Scientist: The target is the minor curlin subunit of Escherichia coli O157:H7, with this sequence: AGYDLANSEYNFAVNELSKSSFNQAAIIGQAGTNNSAQLRQGGSKLLAVVAQEGSSNRAKIDQTGDYNLAYIDQAGSANDASISQGAYGNTAMIIQKGSGNKANITQYGTQKTAIVVQRQSQMAIRVTQR

The starting design is a 66-residue minibinder: QKKKAELTVDNDDDDDDFVLAVGGFAAYDELEEELRRLPRGNSPELRIKRFKIAARLARRLADSNF

How does it sit on the target?

Colleague: All the structures and outcomes here are computed, not measured. Two binder strands pair with the target through backbone hydrogen bonds: L7, V9 and N11 run along target A124 to R130, while the stretch from D17 to G23 follows target T113 to V117. The binder's second helix lies across a neighbouring face, setting F51 among target Y10, V14, L17, Y71 and M93. This design is our parent, meaning the best so far, on which each trial is made.

Scientist: What does G23→I do?

Colleague: It probably ranks worse, so the parent stays. G23, just past the second strand, makes a backbone hydrogen bond with target V117. Isoleucine has no reliable pose, so it is only a guess that its branched, nonpolar side chain fits poorly here.

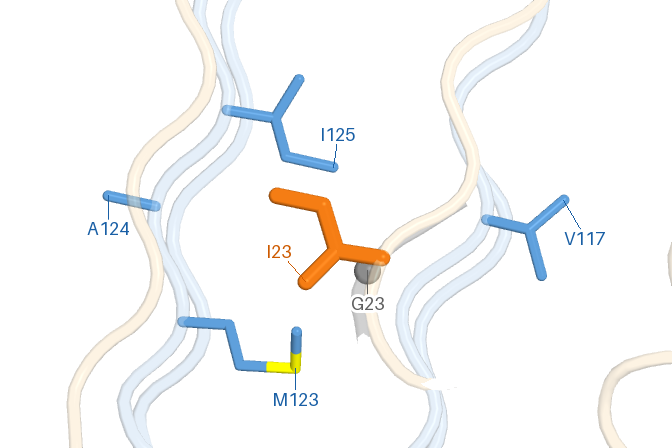
G23→I near target V117, M123 and I125, with the old side chain gray, the new one orange and target residues blue. In every panel, a dashed line is a polar contact in that particular model; the text counts only contacts that most of the models share.

Scientist: And F18→Y?

Colleague: That is predicted to be neutral and is not kept. F18, on the second strand, rests against target T113, whereas tyrosine only grazes target T113 and Q129. The added hydroxyl seems to find no useful partner.

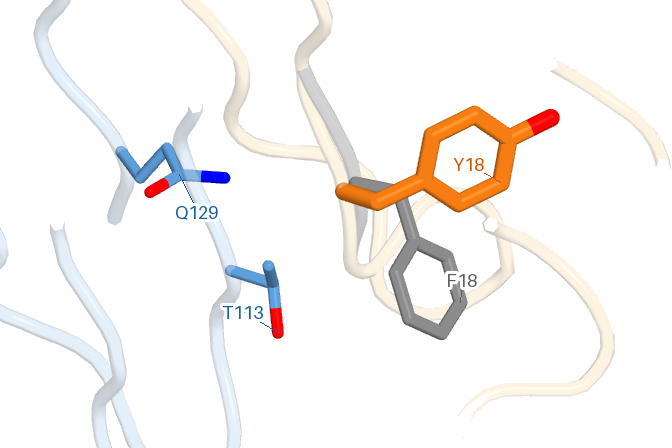
F18→Y beside target T113 and Q129.

Scientist: What about K4→A?

Colleague: It ranks about level with the parent, so lysine stays. K4 sits in the opening loop and hardly reaches target Q122, so there may be little to lose, though the alanine's placement is uncertain.

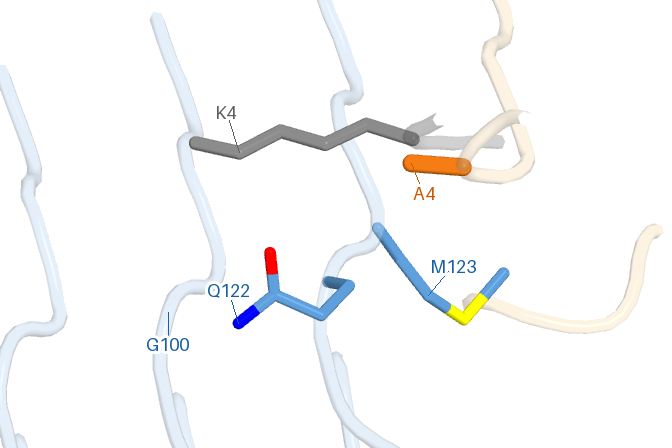
K4→A with target G100, Q122 and M123.

Scientist: How does V19→Q fare?

Colleague: It is probably a predicted loss, and valine remains. V19 holds the second strand to the backbone of target T113 and I115 and nestles against target V127 and Q129. Glutamine cannot be placed reliably, but a longer, polar chain plausibly suits that spot less than compact, strand-favoring valine.

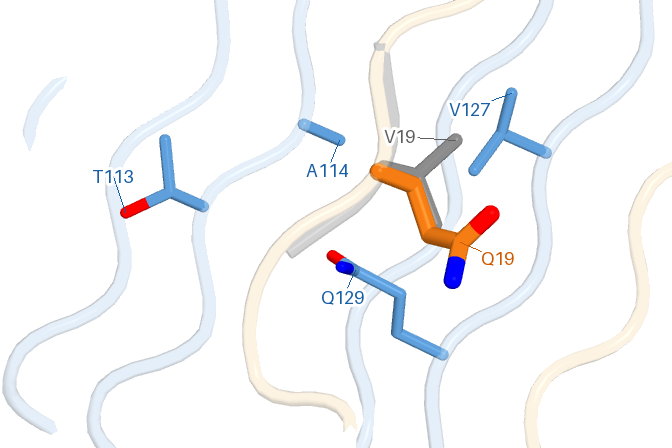
V19→Q among target T113, A114, V127 and Q129.

Scientist: And K4→S?

Colleague: The ranking hardly moves, and the parent is unchanged. Serine's position is as unsettled as alanine's. Both results suggest that the lysine's faint touch on target Q122 matters little.

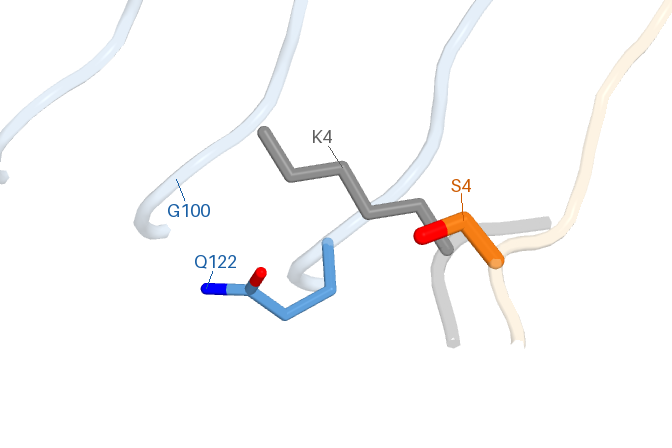
K4→S near target G100 and Q122.

Scientist: What happens with F18→Y/N42→D?

Colleague: The pair is predicted to be neutral and is not adopted. In the parent, F18 meets target T113, while loop residue N42 leans on target Y67 and hydrogen-bonds to target Q111. The variant's structure is too uncertain to say what becomes of those contacts.

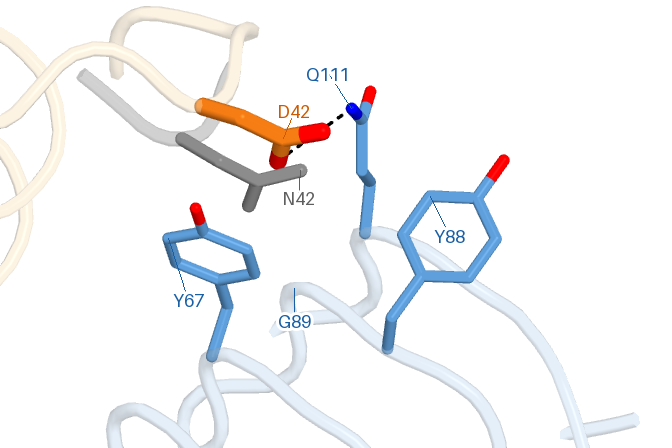
N42→D with target Y67, Y88 and Q111.

Scientist: And G23→D/A55→M?

Colleague: This ranks slightly better and becomes the parent. Aspartate keeps the backbone bond to target V117, and also lies against target R119 and Q120, hydrogen-bonding to their backbone. On the helix, methionine retains alanine's contacts with target Y10 and M93 and extends to target Y71. Either the polar anchoring or the fuller packing could be responsible, since they arrive together.

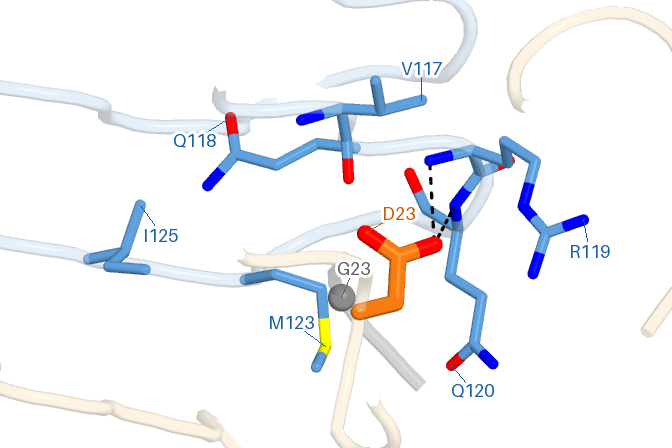
G23→D beside target V117, Q118, R119 and Q120.

Scientist: What does G24→A do?

Colleague: It brings no predicted gain or loss, so glycine stays. This loop position goes from skimming target M123 to touching target Q120, while binder A5 loses its backbone bond to target A124. The small changes may cancel.

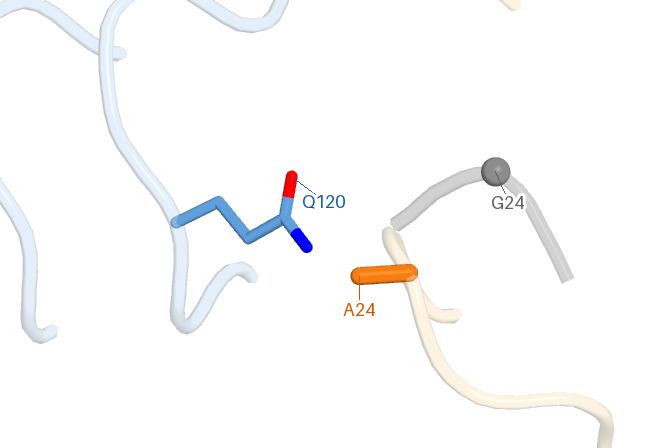
G24→A near target Q120, with the old binder laid onto the new pose.

Scientist: What about R47→M?

Colleague: That is expected to be a stronger binder, and it is carried forward. Arginine at this helix position touches target F22 and Y67. Methionine keeps both and adds target L17, K45 and L69. A flexible, uncharged chain likely suits this largely hydrophobic patch, and it avoids putting a positive charge near the target's lysine.

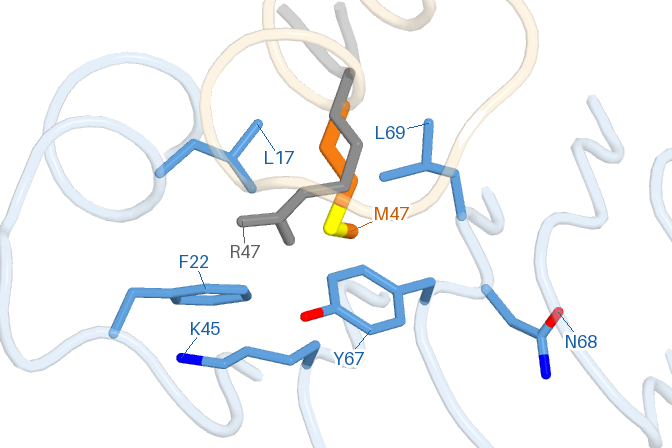
R47→M among target L17, F22, K45, Y67 and L69.

Scientist: And L20→F?

Colleague: The replacement is predicted to stabilize the complex and joins the parent. Leucine on the second strand contacts target I115, while phenylalanine spans target T113 and I115. The broader ring probably covers that strand's surface better, even though binder L38 loses touch with target T113.

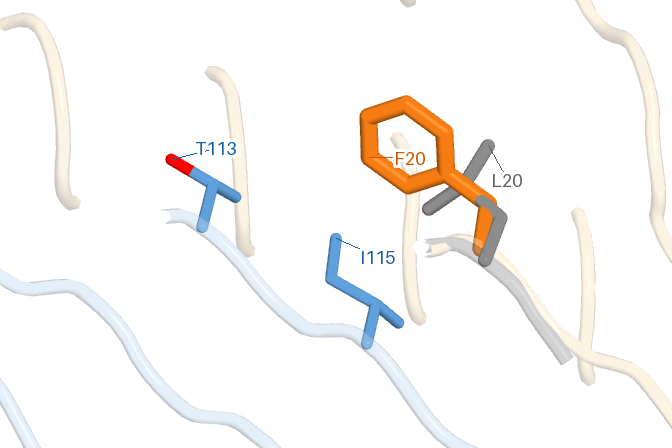
L20→F against target T113 and I115.

Scientist: How does D17→N fare?

Colleague: It ranks about the same and is set aside. In the loop before the second strand, the salt bridge to target K112 becomes a hydrogen bond, and the backbone bonds to target T113 and Q129 persist. The negative charge here appears dispensable.

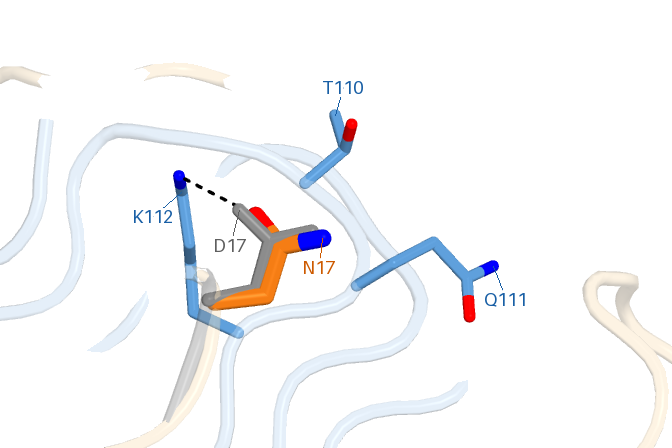
D17→N near target T110, Q111 and K112.

Scientist: What about T8→D?

Colleague: The prediction is neutral, so threonine stays. T8, on the first strand, only brushes target R126, whereas aspartate forms a salt bridge with it. That new pairing may be offset by the cost of taking charges out of water, or by aspartate's poor fit to strand geometry.

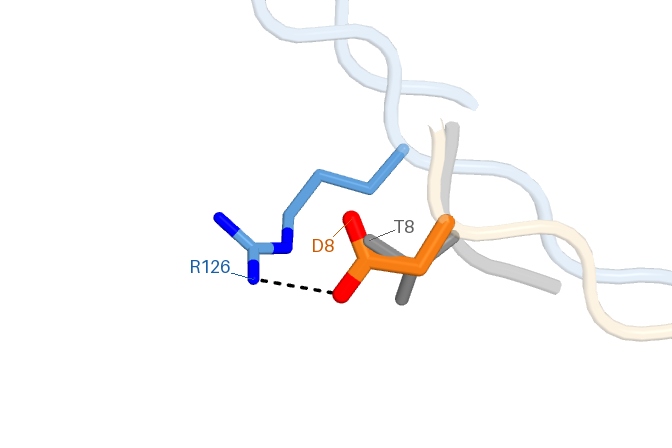
T8→D beside target R126.

Scientist: And F20→W?

Colleague: It is expected to be a weaker binder, so phenylalanine remains. Both rings lie on target T113 and I115, so the contacts don't explain the drop. With leucine also ranking lower, one inference is that the site prefers phenylalanine's particular size and shape.

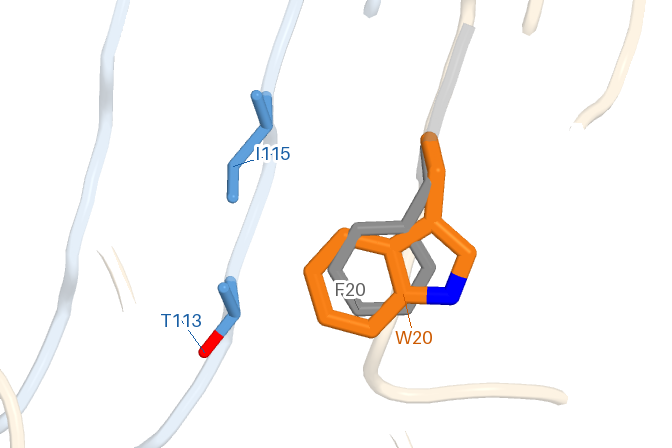
F20→W against target T113 and I115.

Scientist: What happens with F20→L/D23→G?

Colleague: That is a large predicted loss, and the parent stands. Both positions return to their starting residues. Leucine gives up target T113, and glycine keeps the backbone bond to target V117 but loses the hold on target Q118, R119 and Q120. Position 20 alone made a more moderate difference, which suggests that D23 contributes too, though this trial doesn't isolate it.

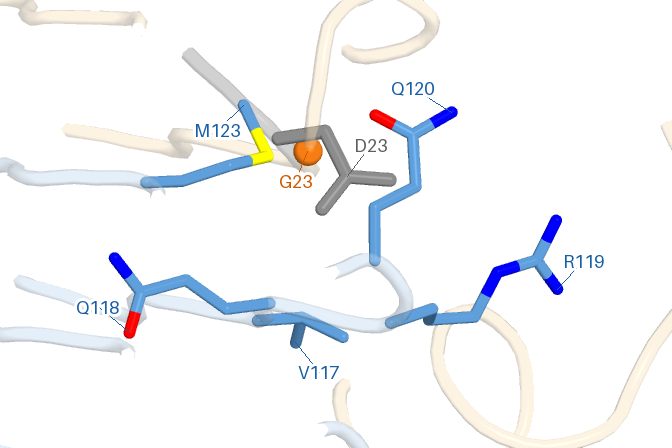
D23→G with target V117, Q118, R119 and Q120.

Scientist: And E6→L/L7→V?

Colleague: Together they rank level with the parent and are not kept. Loop position 6 still touches target A124. On the first strand, valine preserves leucine's backbone bonds to target A124 and R126 and its contact with target I125. Pairing through the backbone may be why these side chains can change.

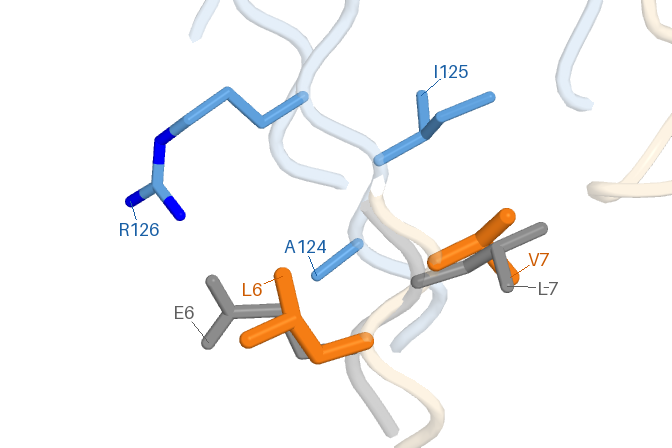
E6→L/L7→V along target A124, I125 and R126.

Scientist: What does D17→P do?

Colleague: It is predicted to be beneficial and gives a new parent. Proline drops the salt bridge to target K112 but still rests against it, and the backbone bonds to target T113 and Q129 survive. Binder D14 now pairs with that lysine, and binder N11 gains a hydrogen bond to target Q129. Since removing the charge with asparagine was neutral, the benefit may come from proline stiffening the entry into the strand.

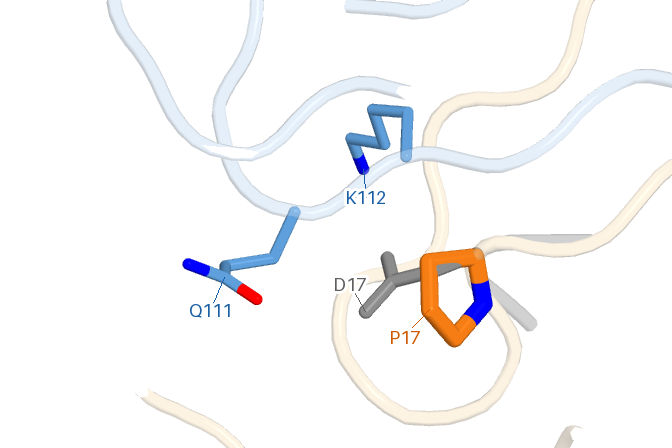
D17→P near target Q111 and K112.

Scientist: How about E6→R?

Colleague: It is predicted to destabilize the complex, so glutamate stays. In this parent, E6 forms a salt bridge with target R126. Arginine still touches target A124 but brings a positive charge close to target R126. Repulsion is the likely cause, which fits uncharged leucine being tolerated in the earlier paired trial.

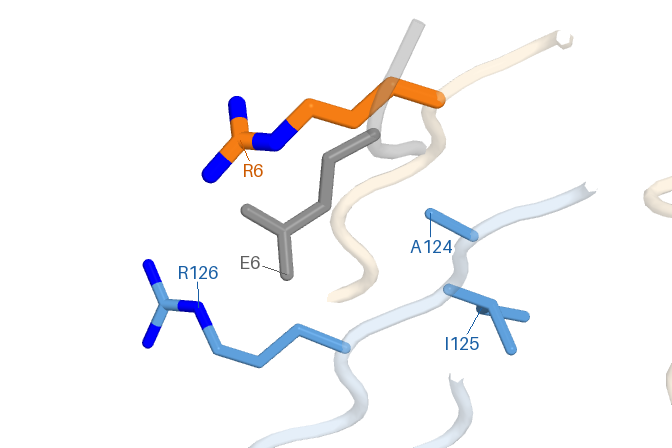
E6→R beside target A124, I125 and R126.

Scientist: And L57→W?

Colleague: That ranks worse and is dropped. L57 reaches from the helix to target I115, whereas tryptophan makes no lasting contact with the target. Binder M47 also loses target K45 and L46, so the bulky ring may disturb how the helix sits.

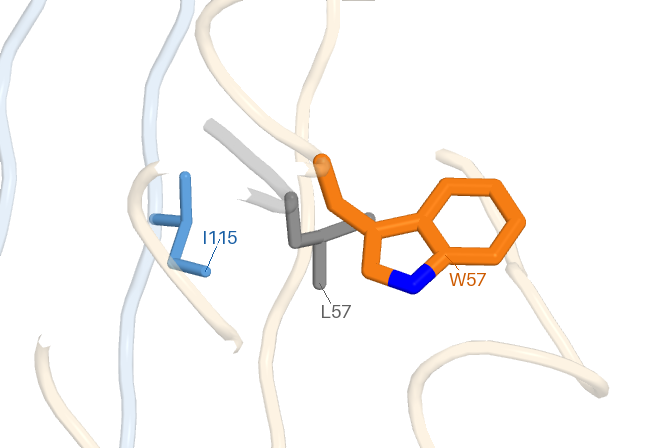
L57→W near target I115.

Scientist: What about N42→D/A62→P?

Colleague: The pair is predicted to be strongly deleterious, and the parent is retained. Aspartate keeps the contacts with target Y67 and Q111 and adds target Y88. Position 62 shifts from target I95 to target R119, and binder E6 loses its salt bridge. Proline tends to disrupt helices, and N42→D was part of a neutral pair earlier, so proline is the likelier culprit, though neither replacement is tested alone.

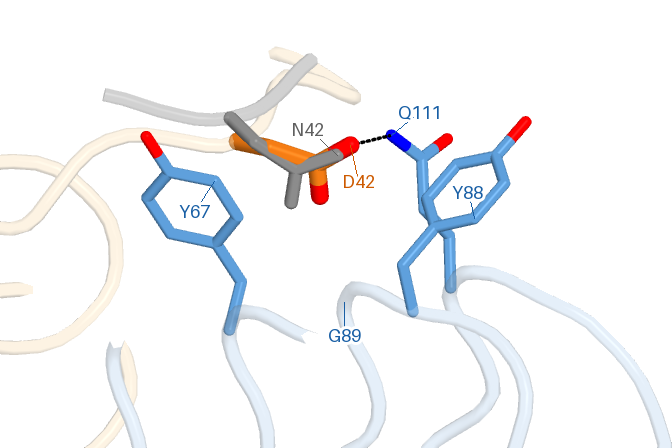
N42→D among target Y67, Y88, G89 and Q111.

Scientist: Which design is best overall?

Colleague: The one carrying D17→P/L20→F/G23→D/R47→M/A55→M. It ranks far better than the start, and its interface is predicted with confidence. Its sequence is: QKKKAELTVDNDDDDDPFVFAVDGFAAYDELEEELRRLPRGNSPELMIKRFKIAMRLARRLADSNF

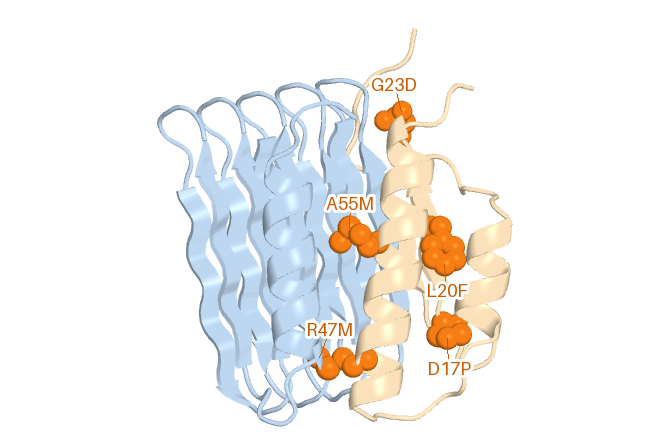
The whole final complex, with the target pale blue, the binder pale orange and side chains that differ from the start as orange spheres.

Scientist: So what does this target want from a binder?

Colleague: The predictions favor backbone pairing along two target strands, carried by binder L7, V9 and N11 on one and by P17, V19, A21 and D23 on the other. Along that frame they favor proline at 17, compact valine at 19, phenylalanine at 20 beside target I115, and probably aspartate at 23 to engage the target's R119 and Q120 loop.

On the helix, they favor hydrophobic side chains: methionine at 47 against target L17, F22 and Y67, with F51 and M55 against target Y10 and M93. The case for F51 rests on its contacts alone, and that for M55 on a paired trial.

They disfavor a positive charge at binder position 6 near target R126, tryptophan at 20 or 57, and probably glutamine at 19, isoleucine at 23 and proline at helix position 62. A salt bridge at 8 or 17 makes little predicted difference, so the better prospects seem to lie in well-sized nonpolar side chains and a backbone set up for pairing.